# Tuning a minibinder against a GrpB family protein

The target is a bacterial GrpB family protein.

Target sequence: METLEAKIARVVKEEVAVVPYDPRWPAMFAEERRHLLSCLPHDLVGRIEHFGSTAVPGLAAKPIVDILVEVTSLDATRQRIVPILEAQGYDYFWRPSWGDDTPPFYAWFIKRDMNGDRTHHIHMVEAHFEHWDRLKFRDYLIAHPDVAREYGELKLRLSHAHHDDRVSYTAAKGDFIKRVTGKAKGERTPP

Starting minibinder sequence: QISFDEFIDFLLKLFKRLSEMMKYIREEADRSGGSSESKRKYKYLRRRRYKVMYILLNLYESY

Predicted structure:
Amino acid sequence: METLEAKIARVVKEEVAVVPYDPRWPAMFAEERRHLLSCLPHDLVGRIEHFGSTAVPGLAAKPIVDILVEVTSLDATRQRIVPILEAQGYDYFWRPSWGDDTPPFYAWFIKRDMNGDRTHHIHMVEAHFEHWDRLKFRDYLIAHPDVAREYGELKLRLSHAHHDDRVSYTAAKGDFIKRVTGKAKGERTPP
Amino acid sequence: QISFDEFIDFLLKLFKRLSEMMKYIREEADRSGGSSESKRKYKYLRRRRYKVMYILLNLYESY
């Protein structure tokens, strides 16, 4: 049985490159959505949404499909859903939202193909979690392909940057996300 | 000055050590019935362990 520290060590050493948009990503989402609905308790599972960069047509991204699942109770999720997915070989983490043991936490899963490469990241959260704002960011990029292209170019430069340049590009990525999320939520953009 | 790989190895070793300390405190508490101090130390170590996990998992992820 693998320990948590061994699982983390295995997972953090997996490098995944940013690649051009792959039109198969929507089908990969649809297939996983069908699978989750076929094996998870229907009383616990609500919305299942494709989010993150793979949900934006034309956007360069790591080839890992991000899925956001609404669950009615994270406590029930840990008792009833986690054992189902772990038995199927998903890696599971109980993740803090804020960088320490400050609530809220959420359930996070990695699905892999037969070669062991990550194919999906599945985030299970309750309806009131701020994670749902990530759909507004997604929708904004879909509606503004020029902004999406700018974001993809920024991510590519970050993935190839030398260490010192990486700090600068990481800050620029954070600023980009904040600005666009603000626009997507209808907030005024600072000058 | 340490390399990025050395930093990751340090964090992984720290995570393992925090896990071992938490296990030891839990086992001592089970044998002796526990105490307020033991419970407080366990929570402190748990918080730090989650912080290390957060750093490790986010170093390799992009938005």
């Amino acid at each position: 049985m693998e320990t948590l520290e061994a699982k983390i060590a295995r997972v953090v050493k997996e490098e995944v490159a940013v690649v051009p948009y792959d039109p198969r990503w929507p089908a990969m989402f649809a297939e996983e959505r069908r699978h989750l609905l076929s094996c998870l308790p229907h009383d616990l599972v609500g919305r299942i949404e494709h989010f993150g960069s793979t949900a934006v047509p034309g956007l360069a991204a790591k080839p890992i499909v991000d899925i956001l699942v609404e669950v009615t109770s994270l406590d029930a999720t840990r008792q009833r859903i986690v054992p189902i997915l772990e038995a199927q070989g998903y890696d599971y983490f109980w993740r803090p939202s804020w960088g320490d043991d400050t609530p809220p936490f959420y359930a996070w899963f990695i699905k892999r193909d037969m070669n062991g490469d990550r194919t999906h990241h599945i985030h299970m959260v309750e309806a009131h979690f701020e994670h749902w704002d990530r759909l507004k960011f997604r929708d904004y990029l879909i509606a503004h392909p020029d902004v999406a292209r700018e974001y993809g170019e920024l991510k590519l430069r970050l993935s190839h940057a030398h260490h010192d340049d990486r700090v600068s590009y990481t800050a620029a990525k954070g600023d980009f996300i904040k600005r666009v999320t603000g626009k997507a939520k209808g907030e005024r953009t600072p000058p | 000055q340490i390399s990025f790989d050395e930093f990751i190895d340090f964090l992984l070793k720290l995570f393992k050590r925090l896990s071992e300390m938490m296990k030891y405190i839990r086992e001592e508490a089970d044998r002796s019935g526990g105490s307020s101090e033991s419970k407080r130390k366990y929570k402190y170590l748990r918080r730090r362990r989650y912080k290390v996990m957060y750093i490790l998992l986010n170093l390799y992820e992009s938005y």

All structures and binding outcomes here are computed predictions, not measurements.

## 1. Asp9→Glu

How does the Asp9→Glu candidate stack up against the starting design on binding?

Prediction: Roughly level. Position 9, in the binder's first helix, only grazes the target's Lys13 with either acidic side chain. New contacts elsewhere, including a hydrogen bond from binder Asp5 to target His163, bring no clear benefit. The starting sequence remains the working design.

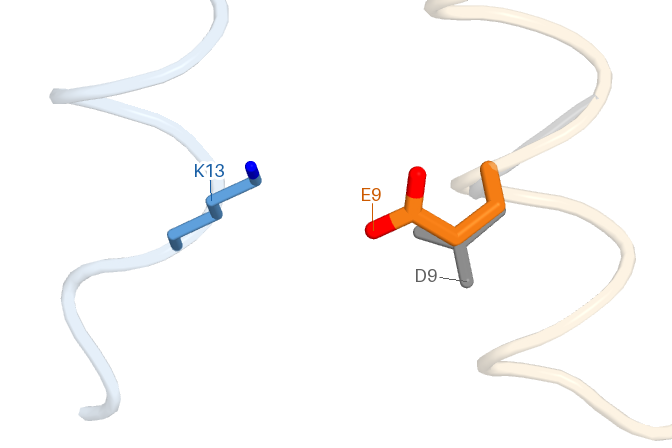
Asp9→Glu near target Lys13, with the old binder overlaid on the new pose, the old side chain gray, the new one orange and target residues blue. Throughout, dashed lines are the polar contacts of just the one model drawn; the text counts only contacts that most of the models share.

## 2. Arg46→Ile + Leu57→Phe

How does Arg46→Ile + Leu57→Phe affect the thermodynamic favourability of binding?

Prediction: It goes down. Both positions lie in the binder's second helix, where Arg46 forms a salt bridge with target Asp101 and Leu57 rests against target Phe93 and Arg95. Isoleucine cannot keep that bridge, and phenylalanine may be too bulky, but the candidate cannot be placed reliably, so either cause is conjecture.

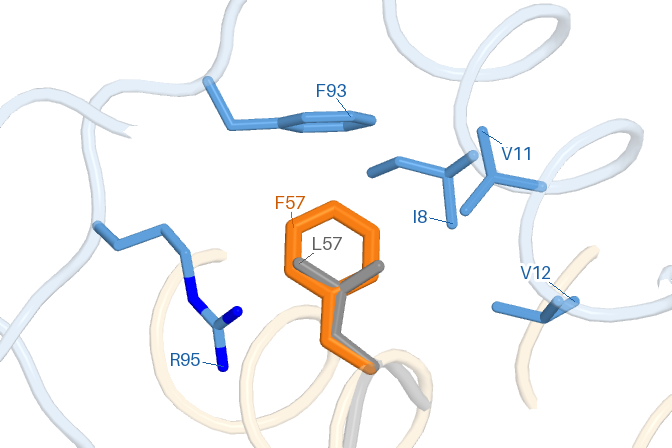
Leu57→Phe, overlaid on the earlier pose, beside target Val12, Phe93 and Arg95.

## 3. Lys23→Arg + Tyr54→Ser

Is complex formation favoured or disfavoured by Lys23→Arg + Tyr54→Ser?

Prediction: Favoured. In the binder's first helix, Lys23 has no consistent partner, whereas arginine forms a salt bridge with target Glu5. In the second helix, Ser54 keeps the tyrosine's contact with target Gly99 using far less bulk. The gain could come from the new charge pair, an easier fit against the glycine's loop, or both. This candidate becomes the working design.

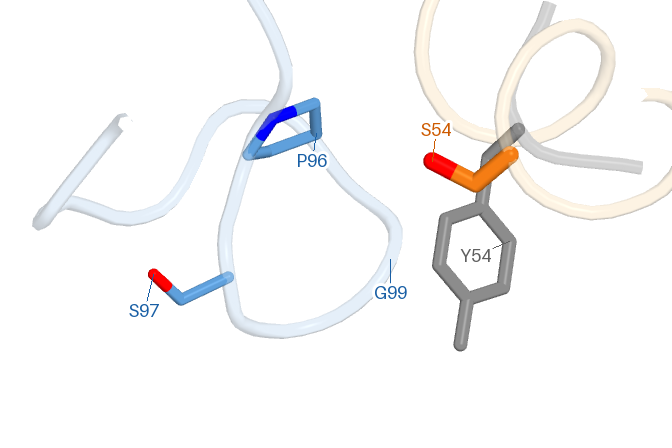
Tyr54→Ser beside target Pro96, Ser97 and Gly99.

## 4. Lys16→Phe

Does Lys16→Phe disrupt the binder's association with the target?

Prediction: Yes, severely. Lys16, in the binder's first helix, only brushes target Glu5, and the candidate has no dependable bound arrangement. So light a contact hardly explains the size of the loss, though a flexible, positive side chain may suit this acidic neighbour better than a rigid ring does.

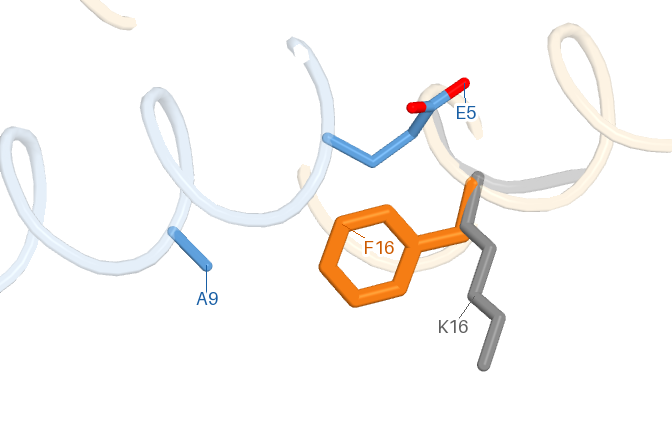
Lys16→Phe near target Glu5 and Ala9.

## 5. Gln1→Met + Met53→Gln

How does Gln1→Met + Met53→Gln compare with the working design on binding?

Prediction: Far ahead of it. At the binder's N-terminus, Gln1 has no lasting contact, while methionine lies against target Asp164. In the second helix, Met53 touches target Ile8 and Arg95. Glutamine keeps the Ile8 contact and hydrogen-bonds to the backbone of target Trp94.

An amide of similar length plausibly fills the same space while satisfying a polar backbone group, although the two mutations' effects cannot be separated. Elsewhere, binder Ser62 gains a hydrogen bond to target His121, and binder Ser19 loses one to target Glu5. Both mutations are carried forward.

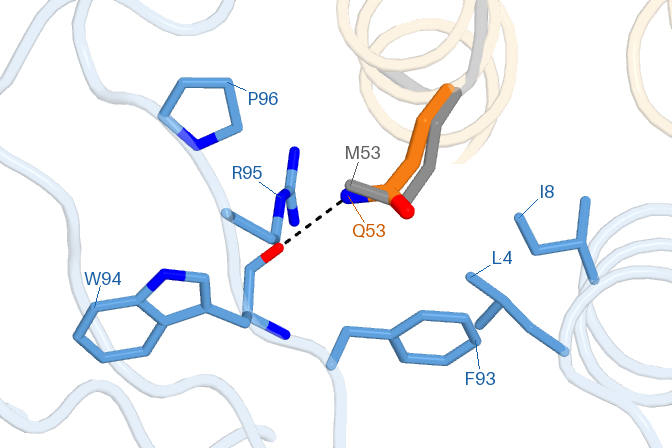
Met53→Gln among target Ile8, Trp94 and Arg95.

## 6. Arg47→Tyr + Gln53→Glu

What does Arg47→Tyr + Gln53→Glu do to the favourability of binding?

Prediction: It drops sharply. Arg47, in the binder's second helix, forms salt bridges with target Asp100 and Asp101 that tyrosine cannot make. Glutamate at binder position 53 would put a charge beside target Ile8 and remove the hydrogen-bond donor that probably serves the Trp94 backbone. These are inferences, since the candidate's placement is uncertain.

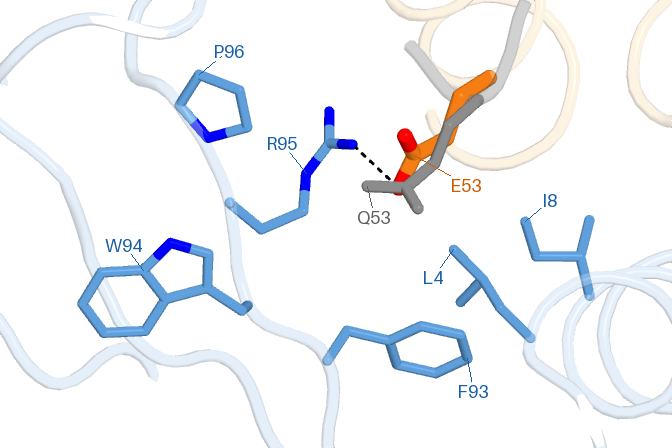
Gln53→Glu near target Ile8, Trp94 and Arg95.

## 7. Lys51→Asp + Gln53→Arg

Does Lys51→Asp + Gln53→Arg favour or disfavour the complex?

Prediction: It strongly disfavours it. Lys51, in the binder's second helix, leans on target Asp100 and shares a backbone hydrogen bond with Gly99. Aspartate may be repelled by that acidic loop, while arginine may fit poorly where binder Gln53 meets target Ile8 and Trp94. No trustworthy complex emerges to check either idea.

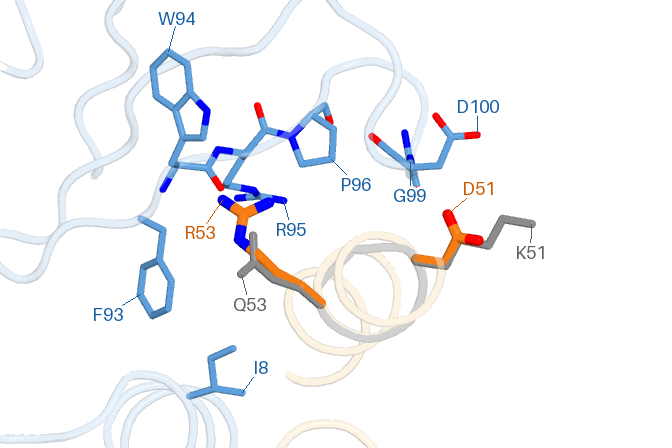
Lys51→Asp + Gln53→Arg, overlaid on the earlier pose, with target Ile8, Trp94, Gly99 and Asp100.

## 8. Tyr50→His + Lys51→Tyr

Is association with the target disrupted by Tyr50→His + Lys51→Tyr?

Prediction: Yes, badly. From the binder's second helix, Tyr50 spreads across target Pro96, Asp100, Asp101 and Phe105. The smaller histidine keeps Pro96 and hydrogen-bonds to Asp101 but loses the rest. Next door, binder Tyr51 rests on target Gly99 without the lysine's backbone hydrogen bond or Asp100 contact. Poorer coverage of this loop may outweigh gains elsewhere, including a salt bridge from binder Glu61 to target Arg134.

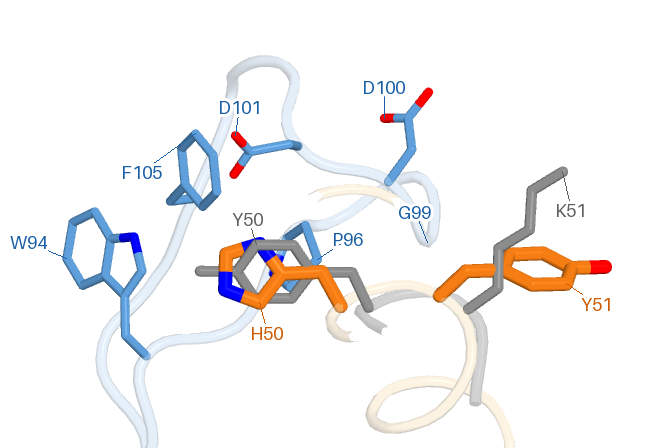
Tyr50→His + Lys51→Tyr against target Pro96, Gly99, Asp100, Asp101 and Phe105.

## 9. Lys16→Met + Glu61→Gln

Where does Lys16→Met + Glu61→Gln stand against the working design on binding?

Prediction: Behind it. Methionine at binder position 16 still touches target Glu5, but without a complementary charge. In the binder's C-terminal tail, Gln61 contacts target Trp108 in place of the glutamate's salt bridge to Arg95 and backbone hydrogen bond to Lys62. Each mutation neutralises a charge beside an opposite one, so either could be costly.

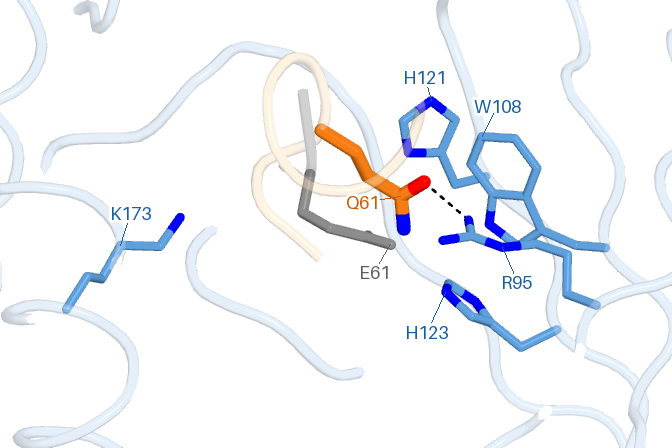
Glu61→Gln near target Arg95 and Trp108.

## 10. Ser54→Asn

How does the favourability of binding respond to Ser54→Asn?

Prediction: It falls. Both side chains sit against target Gly99, so the contacts do not explain the difference. Glycine lets a neighbouring helix approach closely, and a preference for a small residue here would also fit the earlier move from tyrosine to serine.

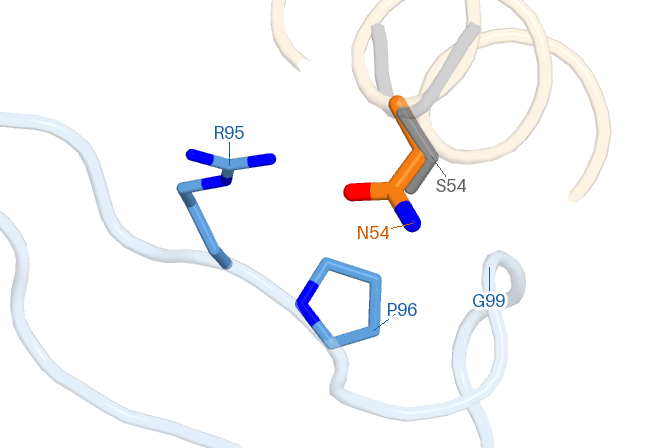
Ser54→Asn beside target Arg95, Pro96 and Gly99.

## 11. Tyr60→Gln

Is complex formation helped or hindered by Tyr60→Gln?

Prediction: Helped. At the end of the binder's second helix, Tyr60 touches target Val12 and hydrogen-bonds to its backbone. Glutamine preserves both interactions, reaches target Val11 and adds a hydrogen bond to Arg118. Its flexible amide can donate and accept at once, which probably suits this site.

The binder's tail also changes partners: Tyr63 gains backbone hydrogen bonds to target Ser53 and Asp66, while bonds to target Lys62 and Lys173 disappear. Gln60 joins the working design.

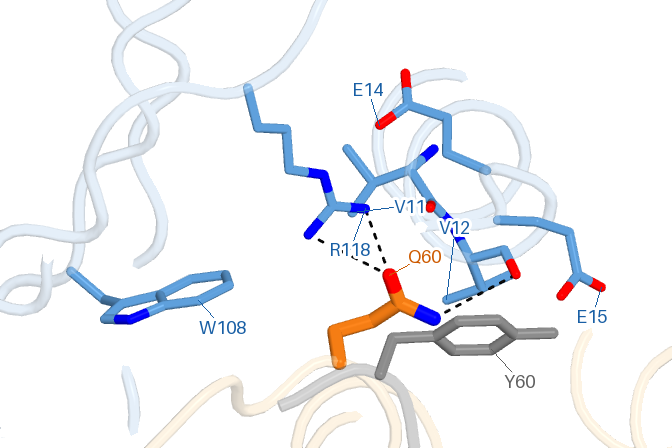
Tyr60→Gln among target Val11, Val12 and Arg118.

## 12. Asp9→Glu

Does Asp9→Glu disrupt association in the updated working design?

Prediction: No, association is essentially unaffected. Binder Asp9 now has no stable partner, and the longer glutamate reaches target Lys13 to form a salt bridge. The cost of stripping water from two flexible, charged side chains may cancel their attraction. Asp9 stays.

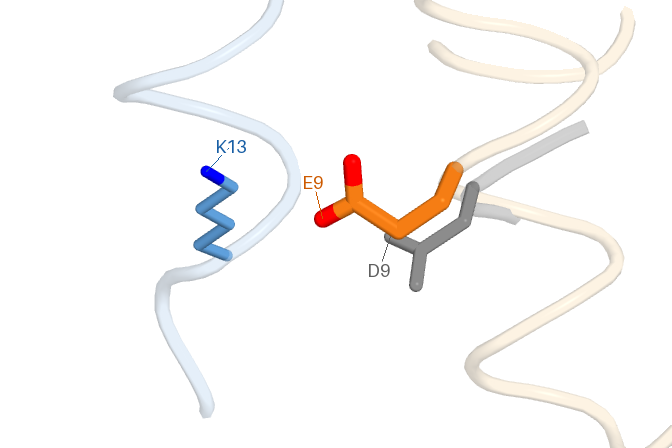
Asp9→Glu beside target Lys13.

## 13. Gln53→Ile + Leu57→Phe

How does Gln53→Ile + Leu57→Phe fare against the working design on binding?

Prediction: Far behind it. Binder Ile53 still meets target Ile8, but its side chain cannot hydrogen-bond to Trp94. Binder Phe57 adds target Val12 and Trp108 to the leucine's contacts, yet neighbouring binder Asn58 loses its hydrogen bond to target Arg95. The missing amide, crowding by the ring, or both may be responsible.

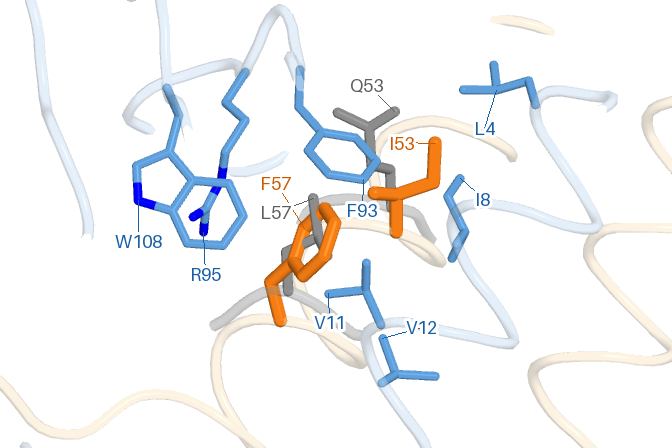
Gln53→Ile + Leu57→Phe among target Ile8, Val12, Phe93, Arg95 and Trp108.

## 14. Arg47→Tyr

How is the favourability of binding affected by Arg47→Tyr alone?

Prediction: It declines. Tyrosine lies against target Asp100 and Asp101 as arginine does, suggesting that the positive charge matters beyond simple contact. Binder Tyr63 also loses its backbone hydrogen bond to target Ser53. The setback is smaller than in candidate 6, hinting that Gln53→Glu adds harm there, although the working design has since changed.

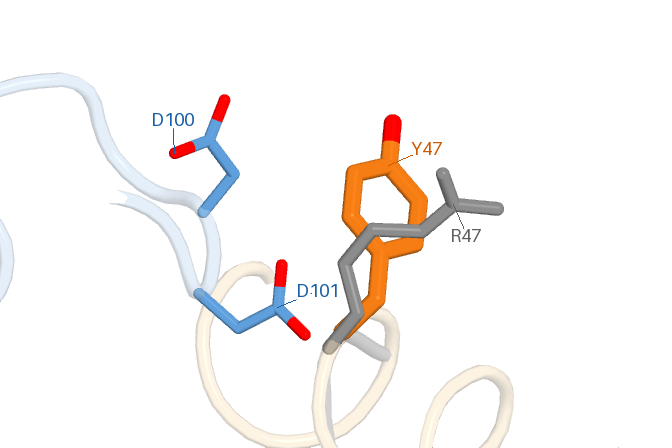
Arg47→Tyr against target Asp100 and Asp101.

## 15. Lys51→Arg + Glu61→Asp

Is the complex favoured or disfavoured by Lys51→Arg + Glu61→Asp?

Prediction: Neither, to any clear degree. Binder Arg51 keeps the contact with target Asp100, and binder Asp61 keeps the salt bridge to target Arg95. These positions seem to tolerate a change of shape when charge is preserved. The working design stays as it is.

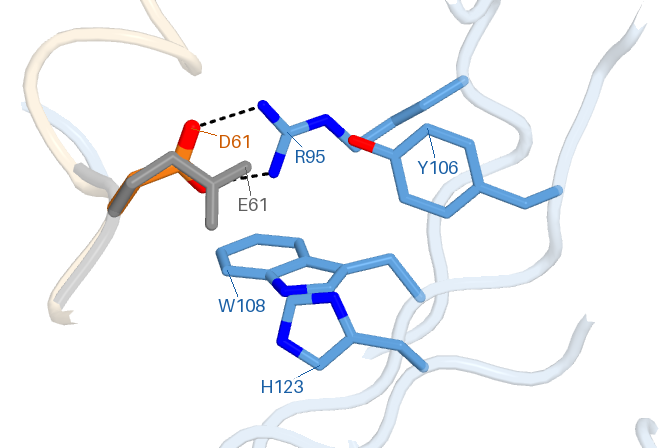
Glu61→Asp near target Arg95, Tyr106 and Trp108.

## 16. Phe4→Thr + Tyr50→Asn

Does Phe4→Thr + Tyr50→Asn interfere with association?

Prediction: Yes, it does. Phe4, early in the binder's first helix, rests on target His163 and Arg166, whereas threonine only skims that region. Binder Asn50 behaves like the earlier histidine, keeping target Pro96 and hydrogen-bonding to Asp101 while losing Asp100 and Phe105. Both mutations remove broad aromatic surfaces, which the new hydrogen bond apparently cannot replace.

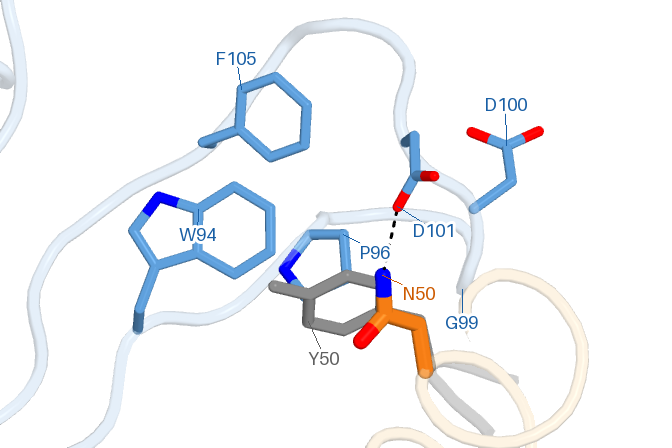
Tyr50→Asn beside target Pro96, Asp100, Asp101 and Phe105.

## 17. Leu57→Val

How does the Leu57→Val candidate stack up against the working design on binding?

Prediction: Far behind it. Valine still touches target Phe93 and Arg95 and even adds Trp108, so the local contacts offer little explanation. Shorter, branched near the backbone and less suited to helices, it may change how the second helix sits. Consistent with that, binder Arg47 loses target Asp101, and binder Tyr63 loses its backbone hydrogen bond to target Asp66.

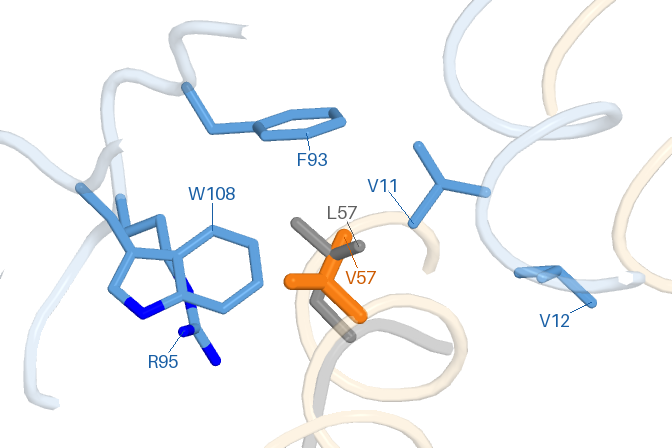
Leu57→Val among target Phe93, Arg95 and Trp108.

## What this target wants from a binder

The best design is candidate 11, carrying Gln1→Met + Lys23→Arg + Met53→Gln + Tyr54→Ser + Tyr60→Gln. It is predicted to bind far better than the start, with a confidently modelled interface.

Final sequence: MISFDEFIDFLLKLFKRLSEMMRYIREEADRSGGSSESKRKYKYLRRRRYKVQSILLNLQESY

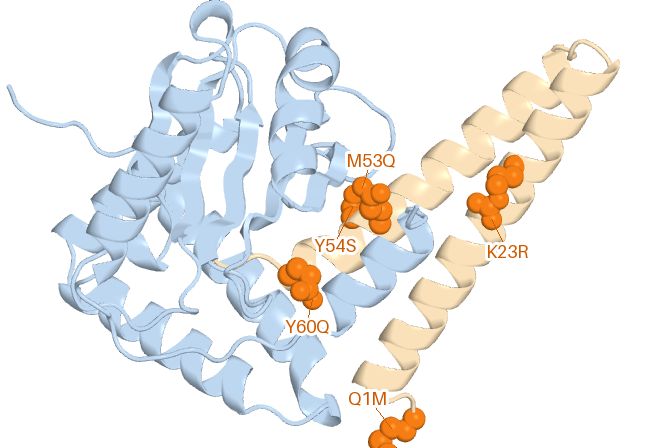
The final complex, with the target pale blue, the binder pale orange and side chains that differ from the start as orange spheres.

The predictions favour well-fitted nonpolar contacts. Binder Leu12, Phe15 and Leu56 cover the target's N-terminal helix around Ile8, and binder Leu57 meets target Phe93 and Arg95. Valine at 57 is strongly disfavoured, and both candidates with phenylalanine there lose ground. Large aromatics at binder positions 4 and 50 look worth keeping, though that evidence comes from paired mutations.

Beside those contacts, the predictions favour neutral amides that reach the target's backbone: binder Gln60 at target Val12, and binder Gln53 at target Trp94. Only Gln60 is tested alone, but every candidate replacing Gln53 does far worse. At binder position 54, facing target Gly99, a small serine is preferred.

Finally, the predictions favour matching charges: positive residues at binder positions 46, 47 and 51 facing target Asp100 and Asp101, lysine at 16 near target Glu5, and an acid at 61 facing target Arg95. They argue against neutralising or reversing these charges, and against trading an existing good fit for an extra contact, since new hydrogen bonds and salt bridges also appear in candidates that gain nothing.